# Mutations in a minibinder against a DUF1801 protein

The target is a DUF1801 domain-containing protein from unclassified Agarivorans.

Target sequence: MAKQENSEQIAALQQQVKHSYSRLKQQLHAWLLAQAGISETFWPNDSGGFYGFVYKGKEFAHFHQGDELDLKLGRTSIAEHGLQHPEFSVSHPKRSPGSAWIELGFSDQGSLQQIQALVLLAIAPL

Starting binder sequence: MEISKEELKELVKDGIDAADTLYQDYAHEYFTVDRVIEELVEFFKEYGFEKYGLDEEFVREQKEKAKDVKEFLELIKEKLRSLVQ

Computed backbone of the complex, before any changes:
Amino acid sequence: MAKQENSEQIAALQQQVKHSYSRLKQQLHAWLLAQAGISETFWPNDSGGFYGFVYKGKEFAHFHQGDELDLKLGRTSIAEHGLQHPEFSVSHPKRSPGSAWIELGFSDQGSLQQIQALVLLAIAPL
Amino acid sequence: MEISKEELKELVKDGIDAADTLYQDYAHEYFTVDRVIEELVEFFKEYGFEKYGLDEEFVREQKEKAKDVKEFLELIKEKLRSLVQ
Repeated sequence: MAKQENSEQIAALQQQVKHSYSRLKQQLHAWLLAQAGISETFWPNDSGGFYGFVYKGKEFAHFHQGDELDLKLGRTSIAEHGLQHPEFSVSHPKRSPGSAWIELGFSDQGSLQQIQALVLLAIAPL
Repeated sequence: MEISKEELKELVKDGIDAADTLYQDYAHEYFTVDRVIEELVEFFKEYGFEKYGLDEEFVREQKEKAKDVKEFLELIKEKLRSLVQ
């Protein structure tokens, strides 16, 4: 996990991370925080850090580097919606079918809208 | 209910692959060790592994025995492999 940081160092890391965002990632980040009950957590690390998103006290999503959201959707929901774990993630090799978390890449408004729908699906039973 | 030996082998393979994925999530700093434990316990409950002794108590005991997360997940995989040997 990230080393202990003072408030000025954390603020600088947050600015650096958000400066690296694509327009789509900026839109998705803002949309997530606009949803009632979703809050953010910043996780500093050796690469600068990433944002996680919390609903009802549980982190249900976080950003990877690049245009990728990691979402806890649940094994059954992943299968029922015909979703496939990608062959490559920014962060690791293909996840097993037993994983409740799925890496969702976004490259256009259509894929962003699909991810937004999946986020709402993920938090609905919580 | 009772599953075939072939079905158990496939479930064990899925469990081993899940443990390997969780190690990568931890090693890349996206998951804490507590998240790894939570995901394992949820997986074992959902796929019916608790009846084979892979319940929350067992998972936490392996975490306490292990010197690090890598060894912890190797102990989990060792137990999984024992179900089909």

All structures and effects on binding described here are computed, and none has been measured.

## The binder's central loop and flanking helices

The first design combines Y30F, F31V and E38W. In the starting binder, the initial parent, loop residue Y30 rests against target F50, H62, H64 and S91 and hydrogen-bonds to the Q65 backbone. Neighbouring F31 contacts target H62 and W101, and E38 in helix 2 forms a salt bridge with target K58. Predicted binding is much weaker, and no reliable pose emerges. Losing a hydroxyl, an aromatic ring or a charge could each contribute.

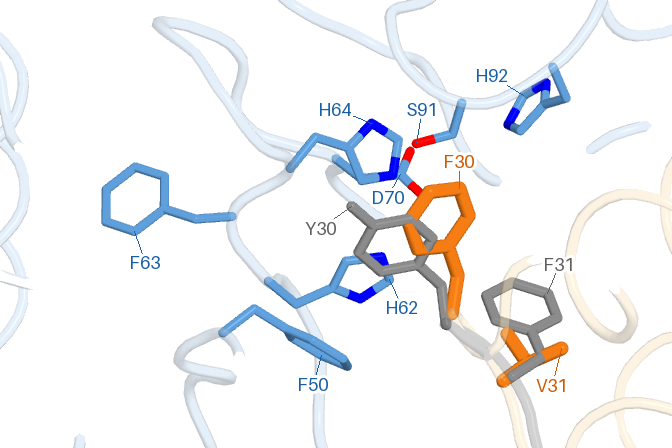
Y30F and F31V laid onto the parent's pose near target F50, H62 and H64, with old side chains gray, new ones orange and target residues blue. Each close-up shows one of several predicted models, with close polar atoms joined by dashes; the text follows the consensus of the predictions, so the two can differ.

E46F replaces a helix 2 glutamate that pairs with target R75. The mutation is predicted to be tolerated. The phenylalanine lies against R75, while binder H28 loses its packing with target S91. Contact along the arginine may compensate for the lost salt bridge.

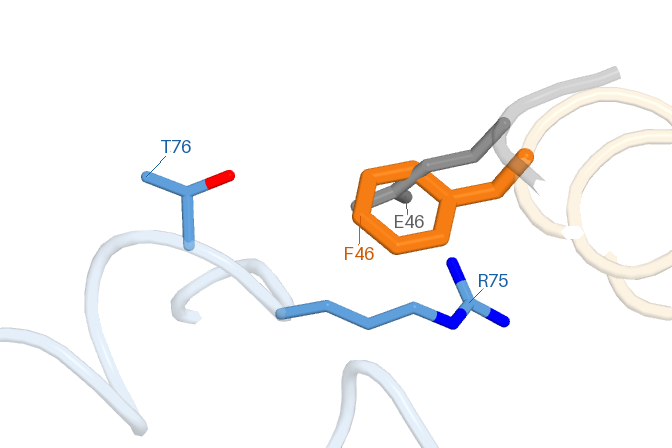
E46F beside target R75 and T76.

The next design carries D14S, R35I and E46K. D14 in helix 1 has no stable partner, R35 in helix 2 contacts target W101 and hydrogen-bonds to the E59 backbone, and binder E46 pairs with target R75. The combination is expected to reduce affinity sharply. The binder cannot be placed with confidence. Repulsion between the new lysine and target R75 is plausible, but so is a cost from shortening residue 35.

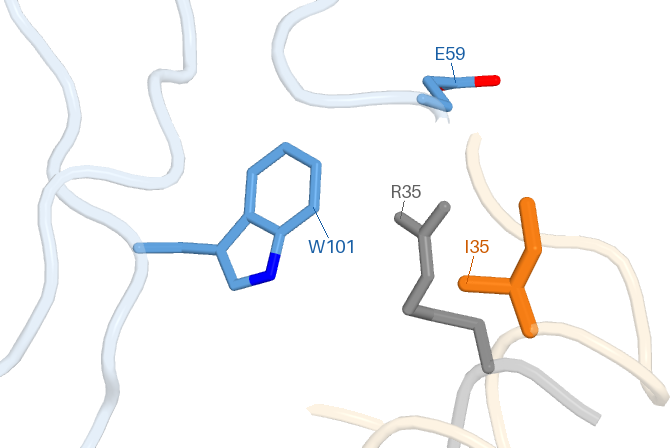
R35I with target E59 and W101.

H28Q, E29R and Y30F alter the end of helix 1 and the loop. H28 touches target S91 and bonds to its backbone, E29 sits near the like-charged target D46, and Y30 bonds to the target Q65 backbone. Together they are predicted to impair binding. The pose is uncertain, so any benefit of a positive charge near D46 cannot be separated from the other changes.

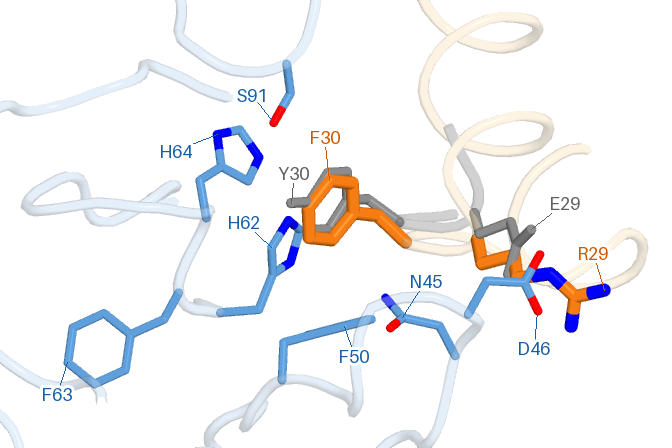
Y30F and E29R near target D46, F50, H62 and H64.

Another design joins Q24F, E29G and Y47E. Q24 in helix 1 grazes target H92 and P93, E29 neighbours target D46, and Y47 in helix 2 leans on target R75. Predicted binding is essentially unchanged. In a shifted pose, F24 packs against H92 and P93, the G29 backbone bonds to target Y51, and E47 forms a salt bridge with R75. Binder Y26 also reaches target N6, but H28 releases target S91 and Y30 leaves target F50, so gains and losses may cancel.

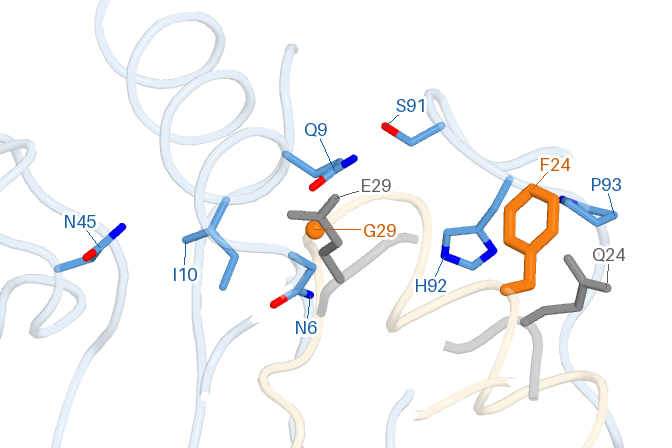
E29G and Q24F with target N6, N45, H92 and P93.

A18N and T21D in helix 1 are combined with R35Y. A18 brushes target S96, T21 contacts target R95 and the S96 backbone, and R35 meets target E59 and W101. This set is predicted to be damaging. N18 finds no lasting partner, D21 keeps the threonine's contacts and adds target S99, and Y35 lies against target K58, E59 and W101. The K58 salt bridge passes from binder E38 to E39. These contacts do not readily explain the decline.

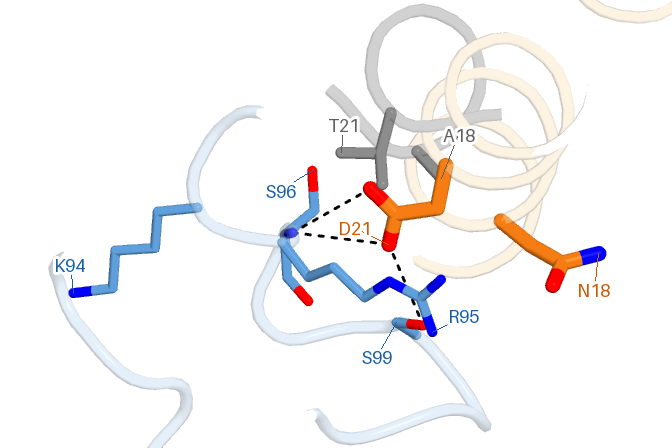
T21D and A18N beside target R95, S96 and S99.

## Around target W101 and R75

F31Y adds a hydroxyl to the loop phenylalanine that contacts target H62 and W101. This alone is predicted to impair binding severely, and it leaves no dependable pose. The ring probably occupies a snug site where a hydroxyl either clashes or is buried without a suitable partner.

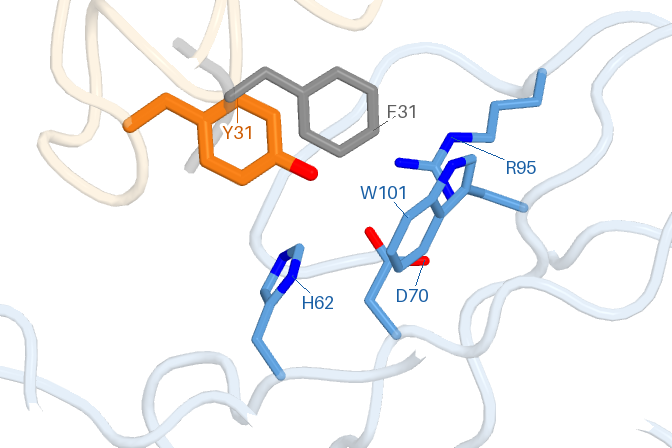
F31Y among target H62, D70, R95 and W101.

F43N removes a helix 2 ring that lies against target R75. Affinity is expected to stay about the same. N43 makes no persistent contact, and binder E38 loses its salt bridge to target K58, suggesting that neither interaction is essential.

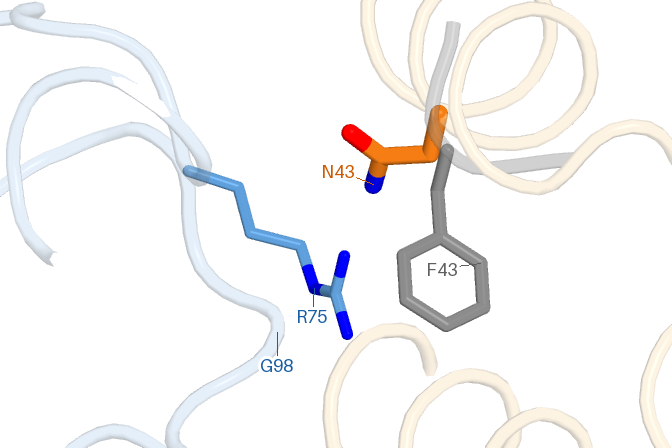
F43N near target R75 and G98.

R35Y on its own replaces the arginine that touches target W101 and the E59 backbone. Predicted binding is weaker, with no well-defined pose. A rigid, bulky ring may fit poorly here, which could also account for the earlier result with A18N and T21D.

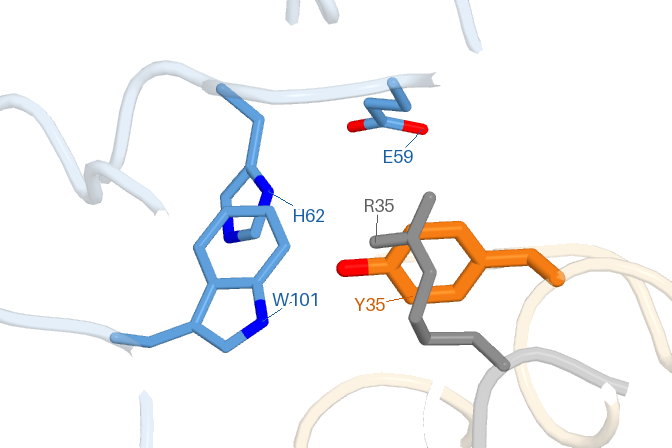
R35Y with target E59, H62 and W101.

T21M, E29D and E46D come next. T21 contacts target R95 and S96, E29 lies near target D46, and binder E46 pairs with target R75. The trio is expected to reduce affinity. The pose is unresolved, and either the larger, nonpolar methionine or the shorter reach of the aspartates could be responsible.

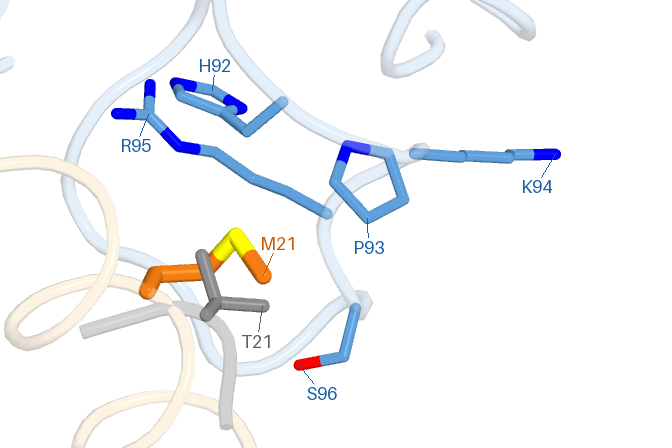
T21M beside target H92, R95 and S96.

E39S shortens a helix 2 glutamate that forms a salt bridge with target K72 and both hydrogen-bonds to and rests against target W101. It is predicted to be highly damaging. No convincing pose remains, probably because serine has neither the charge nor the length to engage both partners.

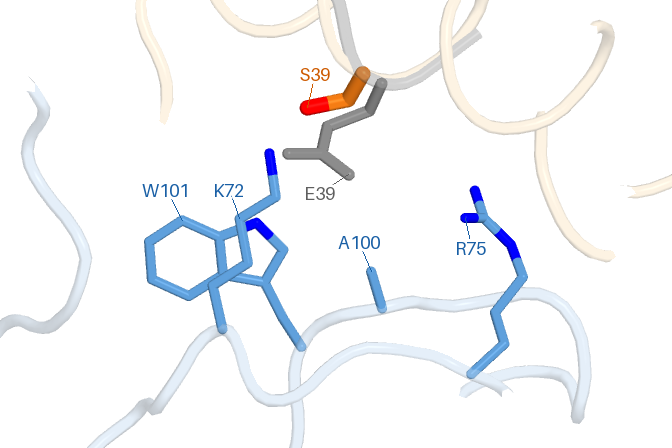
E39S laid onto the parent's pose near target K72 and W101.

## The target's S96 loop and the binder's central loop

T21D, R35Q and F49L are made together, still on the starting binder. T21 contacts target R95 and the S96 backbone, R35 meets target E59 and W101, and loop residue F49 has no regular target contact. Predicted binding is much stronger, and this design becomes the parent, carrying all three mutations forward.

D21 retains the old contacts and adds a further hydrogen bond to S96, Q35 hydrogen-bonds to E59, and L49 remains unengaged. Binder T32 also gains contact with target W43. An aspartate may suit the positive surroundings of target R95, but T21D also appears in a design with weaker predicted binding, and no single mutation can be credited.

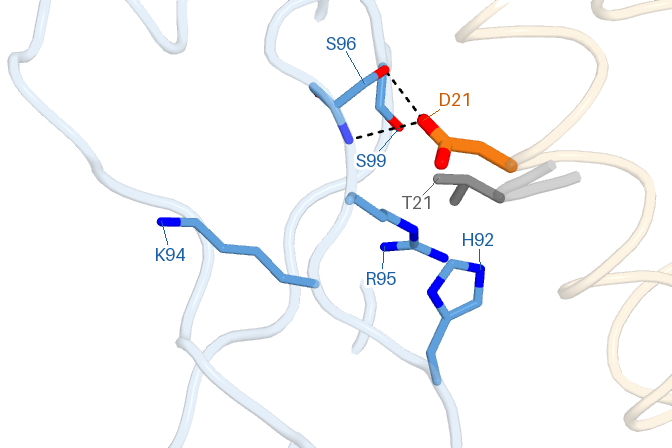
T21D with target K94, R95, S96 and S99.

A18L enlarges the helix 1 alanine that only skims target S96. The mutation is predicted to improve binding and is kept in the new parent. L18 reaches target S99, and binder E38 gains a salt bridge with target K72, although Q24 loses contact with target P93 and Y30 loses a hydrogen bond to target S91. Leucine likely fills space that alanine leaves open.

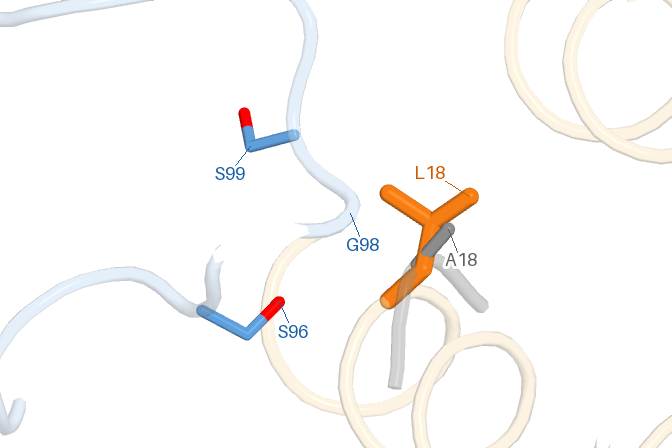
A18L beside target S96, G98 and S99.

F31Y is tested again in this parent, where F31 still sits against target H62 and W101. It is expected to reduce affinity greatly. Once more the binder has no reliable placement, supporting the inference that this site cannot accommodate the hydroxyl.

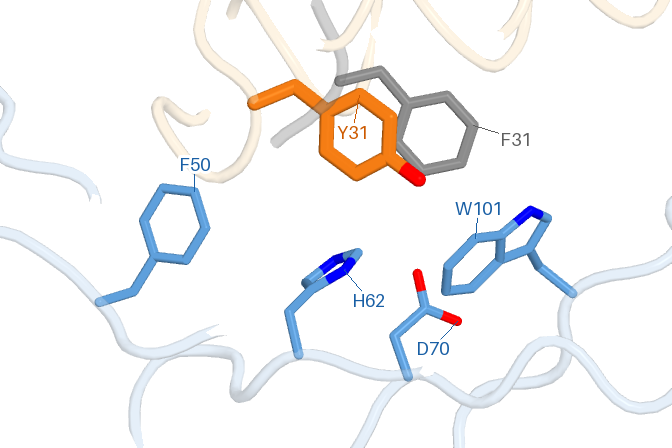
F31Y among target F50, H62, D70 and W101.

E29V replaces the loop glutamate, which now touches target N45 while remaining near D46. Predicted binding is far weaker. V29 contacts target Q9 and I10 instead, and binder Y30 leaves target H62 and meets L13. Binder Y26 and D21 gain packing with target N6 and S96, respectively. Valine seems to draw the loop away from its usual seat, outweighing any relief of charge repulsion.

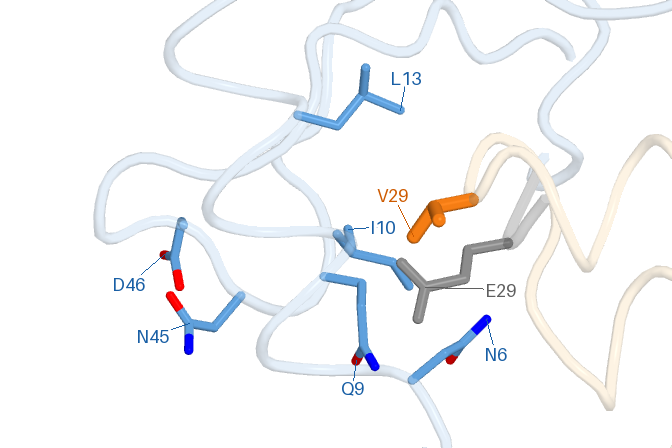
E29V with target Q9, I10, N45 and D46.

D14I changes a helix 1 aspartate that makes only glancing contact with target S96. It is predicted to be advantageous and joins the parent. I14 lies against target P97 and makes a backbone hydrogen bond to S96. Binder L18 adds target G98 and H28 bonds to the target V90 backbone, while D21 gives up a hydrogen bond to S96. A nonpolar side chain probably suits the proline ring better than a carboxylate does.

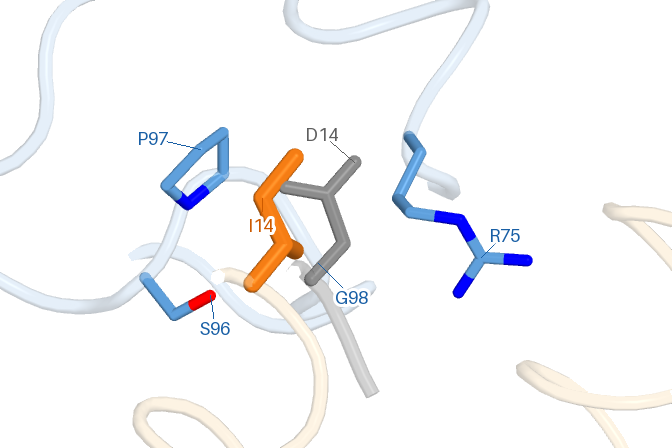
D14I near target S96, P97 and G98.

## The target surface at H62 and K72

Y30H exchanges the loop tyrosine that contacts target F50, H62, H64 and the Q65 backbone. The change is predicted to be tolerated, with no clear gain, so the parent keeps Y30. H30 preserves the ring packing and hydrogen-bonds to target H64 and S91 instead of Q65. Binder Q24 and H28 lose their contacts with target H92 and V90, respectively. Another polar aromatic ring can apparently do much the same job.

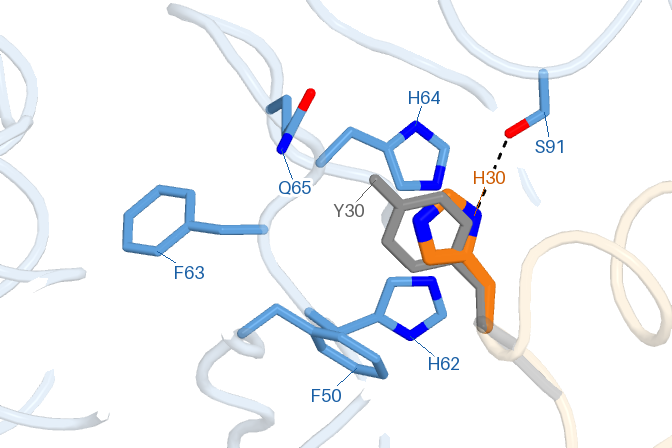
Y30H among target F50, H62, H64, Q65 and S91.

E39H substitutes the helix 2 glutamate that links target K72 and W101. It is predicted to impair binding substantially. H39 touches target S99 and W101 and bonds to the A100 backbone, but the salt bridge and the W101 hydrogen bond disappear. Binder H28 and E29 also lose hydrogen bonds to the target backbone. The new contacts appear to be a poor substitute for the carboxylate.

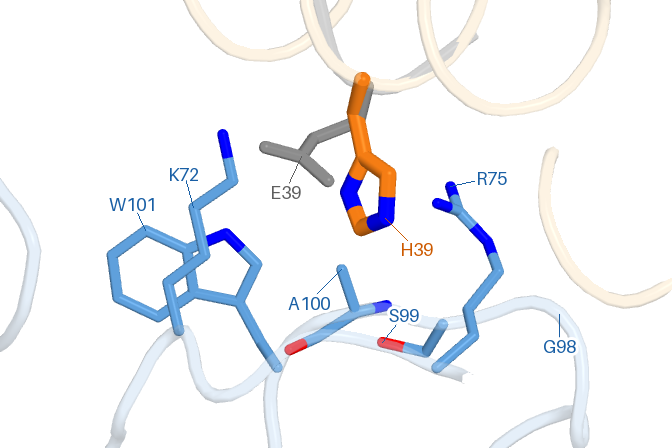
E39H with target K72, S99, A100 and W101.

E39A trims the same partner of target K72 and W101 to a methyl group. Predicted binding is much weaker. A39 holds no stable contact, the pose moves, and binder Q24, H28 and E29 lose contacts with target H92, V90 and N45, respectively. With the serine and histidine results, this suggests that the glutamate anchors the wider interface.

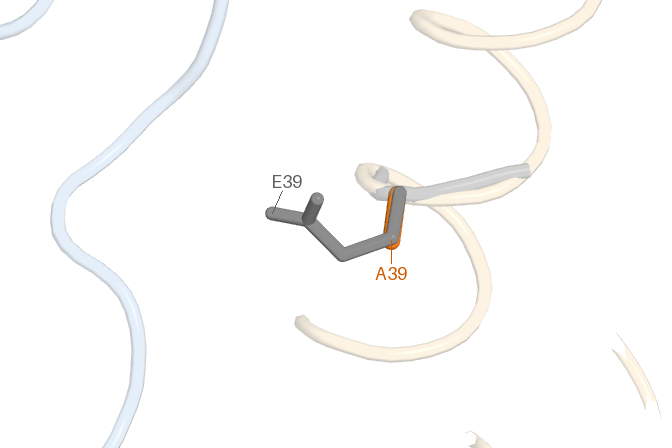
E39A, with the parent laid onto the variant's pose.

## The whole interface

The best design overall carries D14I, A18L, T21D, R35Q and F49L. Its predicted binding is much stronger than that of the starting binder, and its interface is modelled with confidence.

Final binder sequence: MEISKEELKELVKIGIDLADDLYQDYAHEYFTVDQVIEELVEFFKEYGLEKYGLDEEFVREQKEKAKDVKEFLELIKEKLRSLVQ

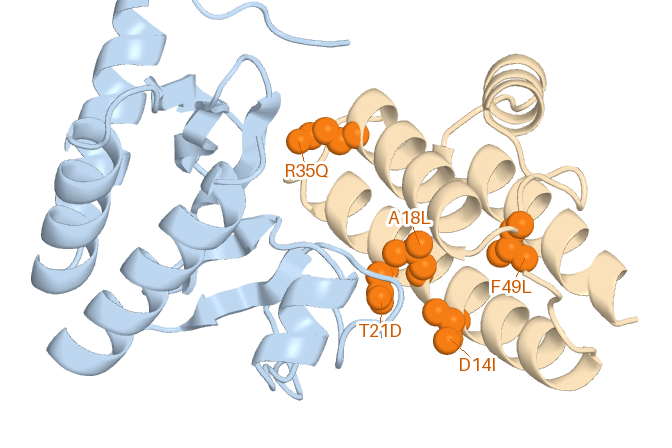
The final complex, with the target pale blue, the binder pale orange and side chains that differ from the start shown as orange spheres.

The predictions favor a binder built around F31 and E39: an unsubstituted phenyl ring against target H62 and W101, and a glutamate that links target K72 and W101. Binder position 30 suits a polar aromatic residue, tyrosine or histidine, against target F50, H62 and H64. Glutamate is worth keeping at binder position 29 despite the nearby target D46, although glycine is tolerated in one combination.

Along helix 1, the predictions favor larger nonpolar side chains, I14 and L18, covering target P97, G98 and S99. Binder D21 and D25 engage target R95, though D25 is never varied and the predicted benefit of D21 cannot be separated from Q35 and L49. On helix 2, the acidic E38 and E42 meet target K72, with E38 also reaching K58. The edge at target R75 is more permissive, accepting E46F or F43N with little predicted change.

The clearest things to avoid in the binder are tyrosine at 31 or 35, valine at 29 and loss of the glutamate at 39, each of which is predicted to weaken binding on its own.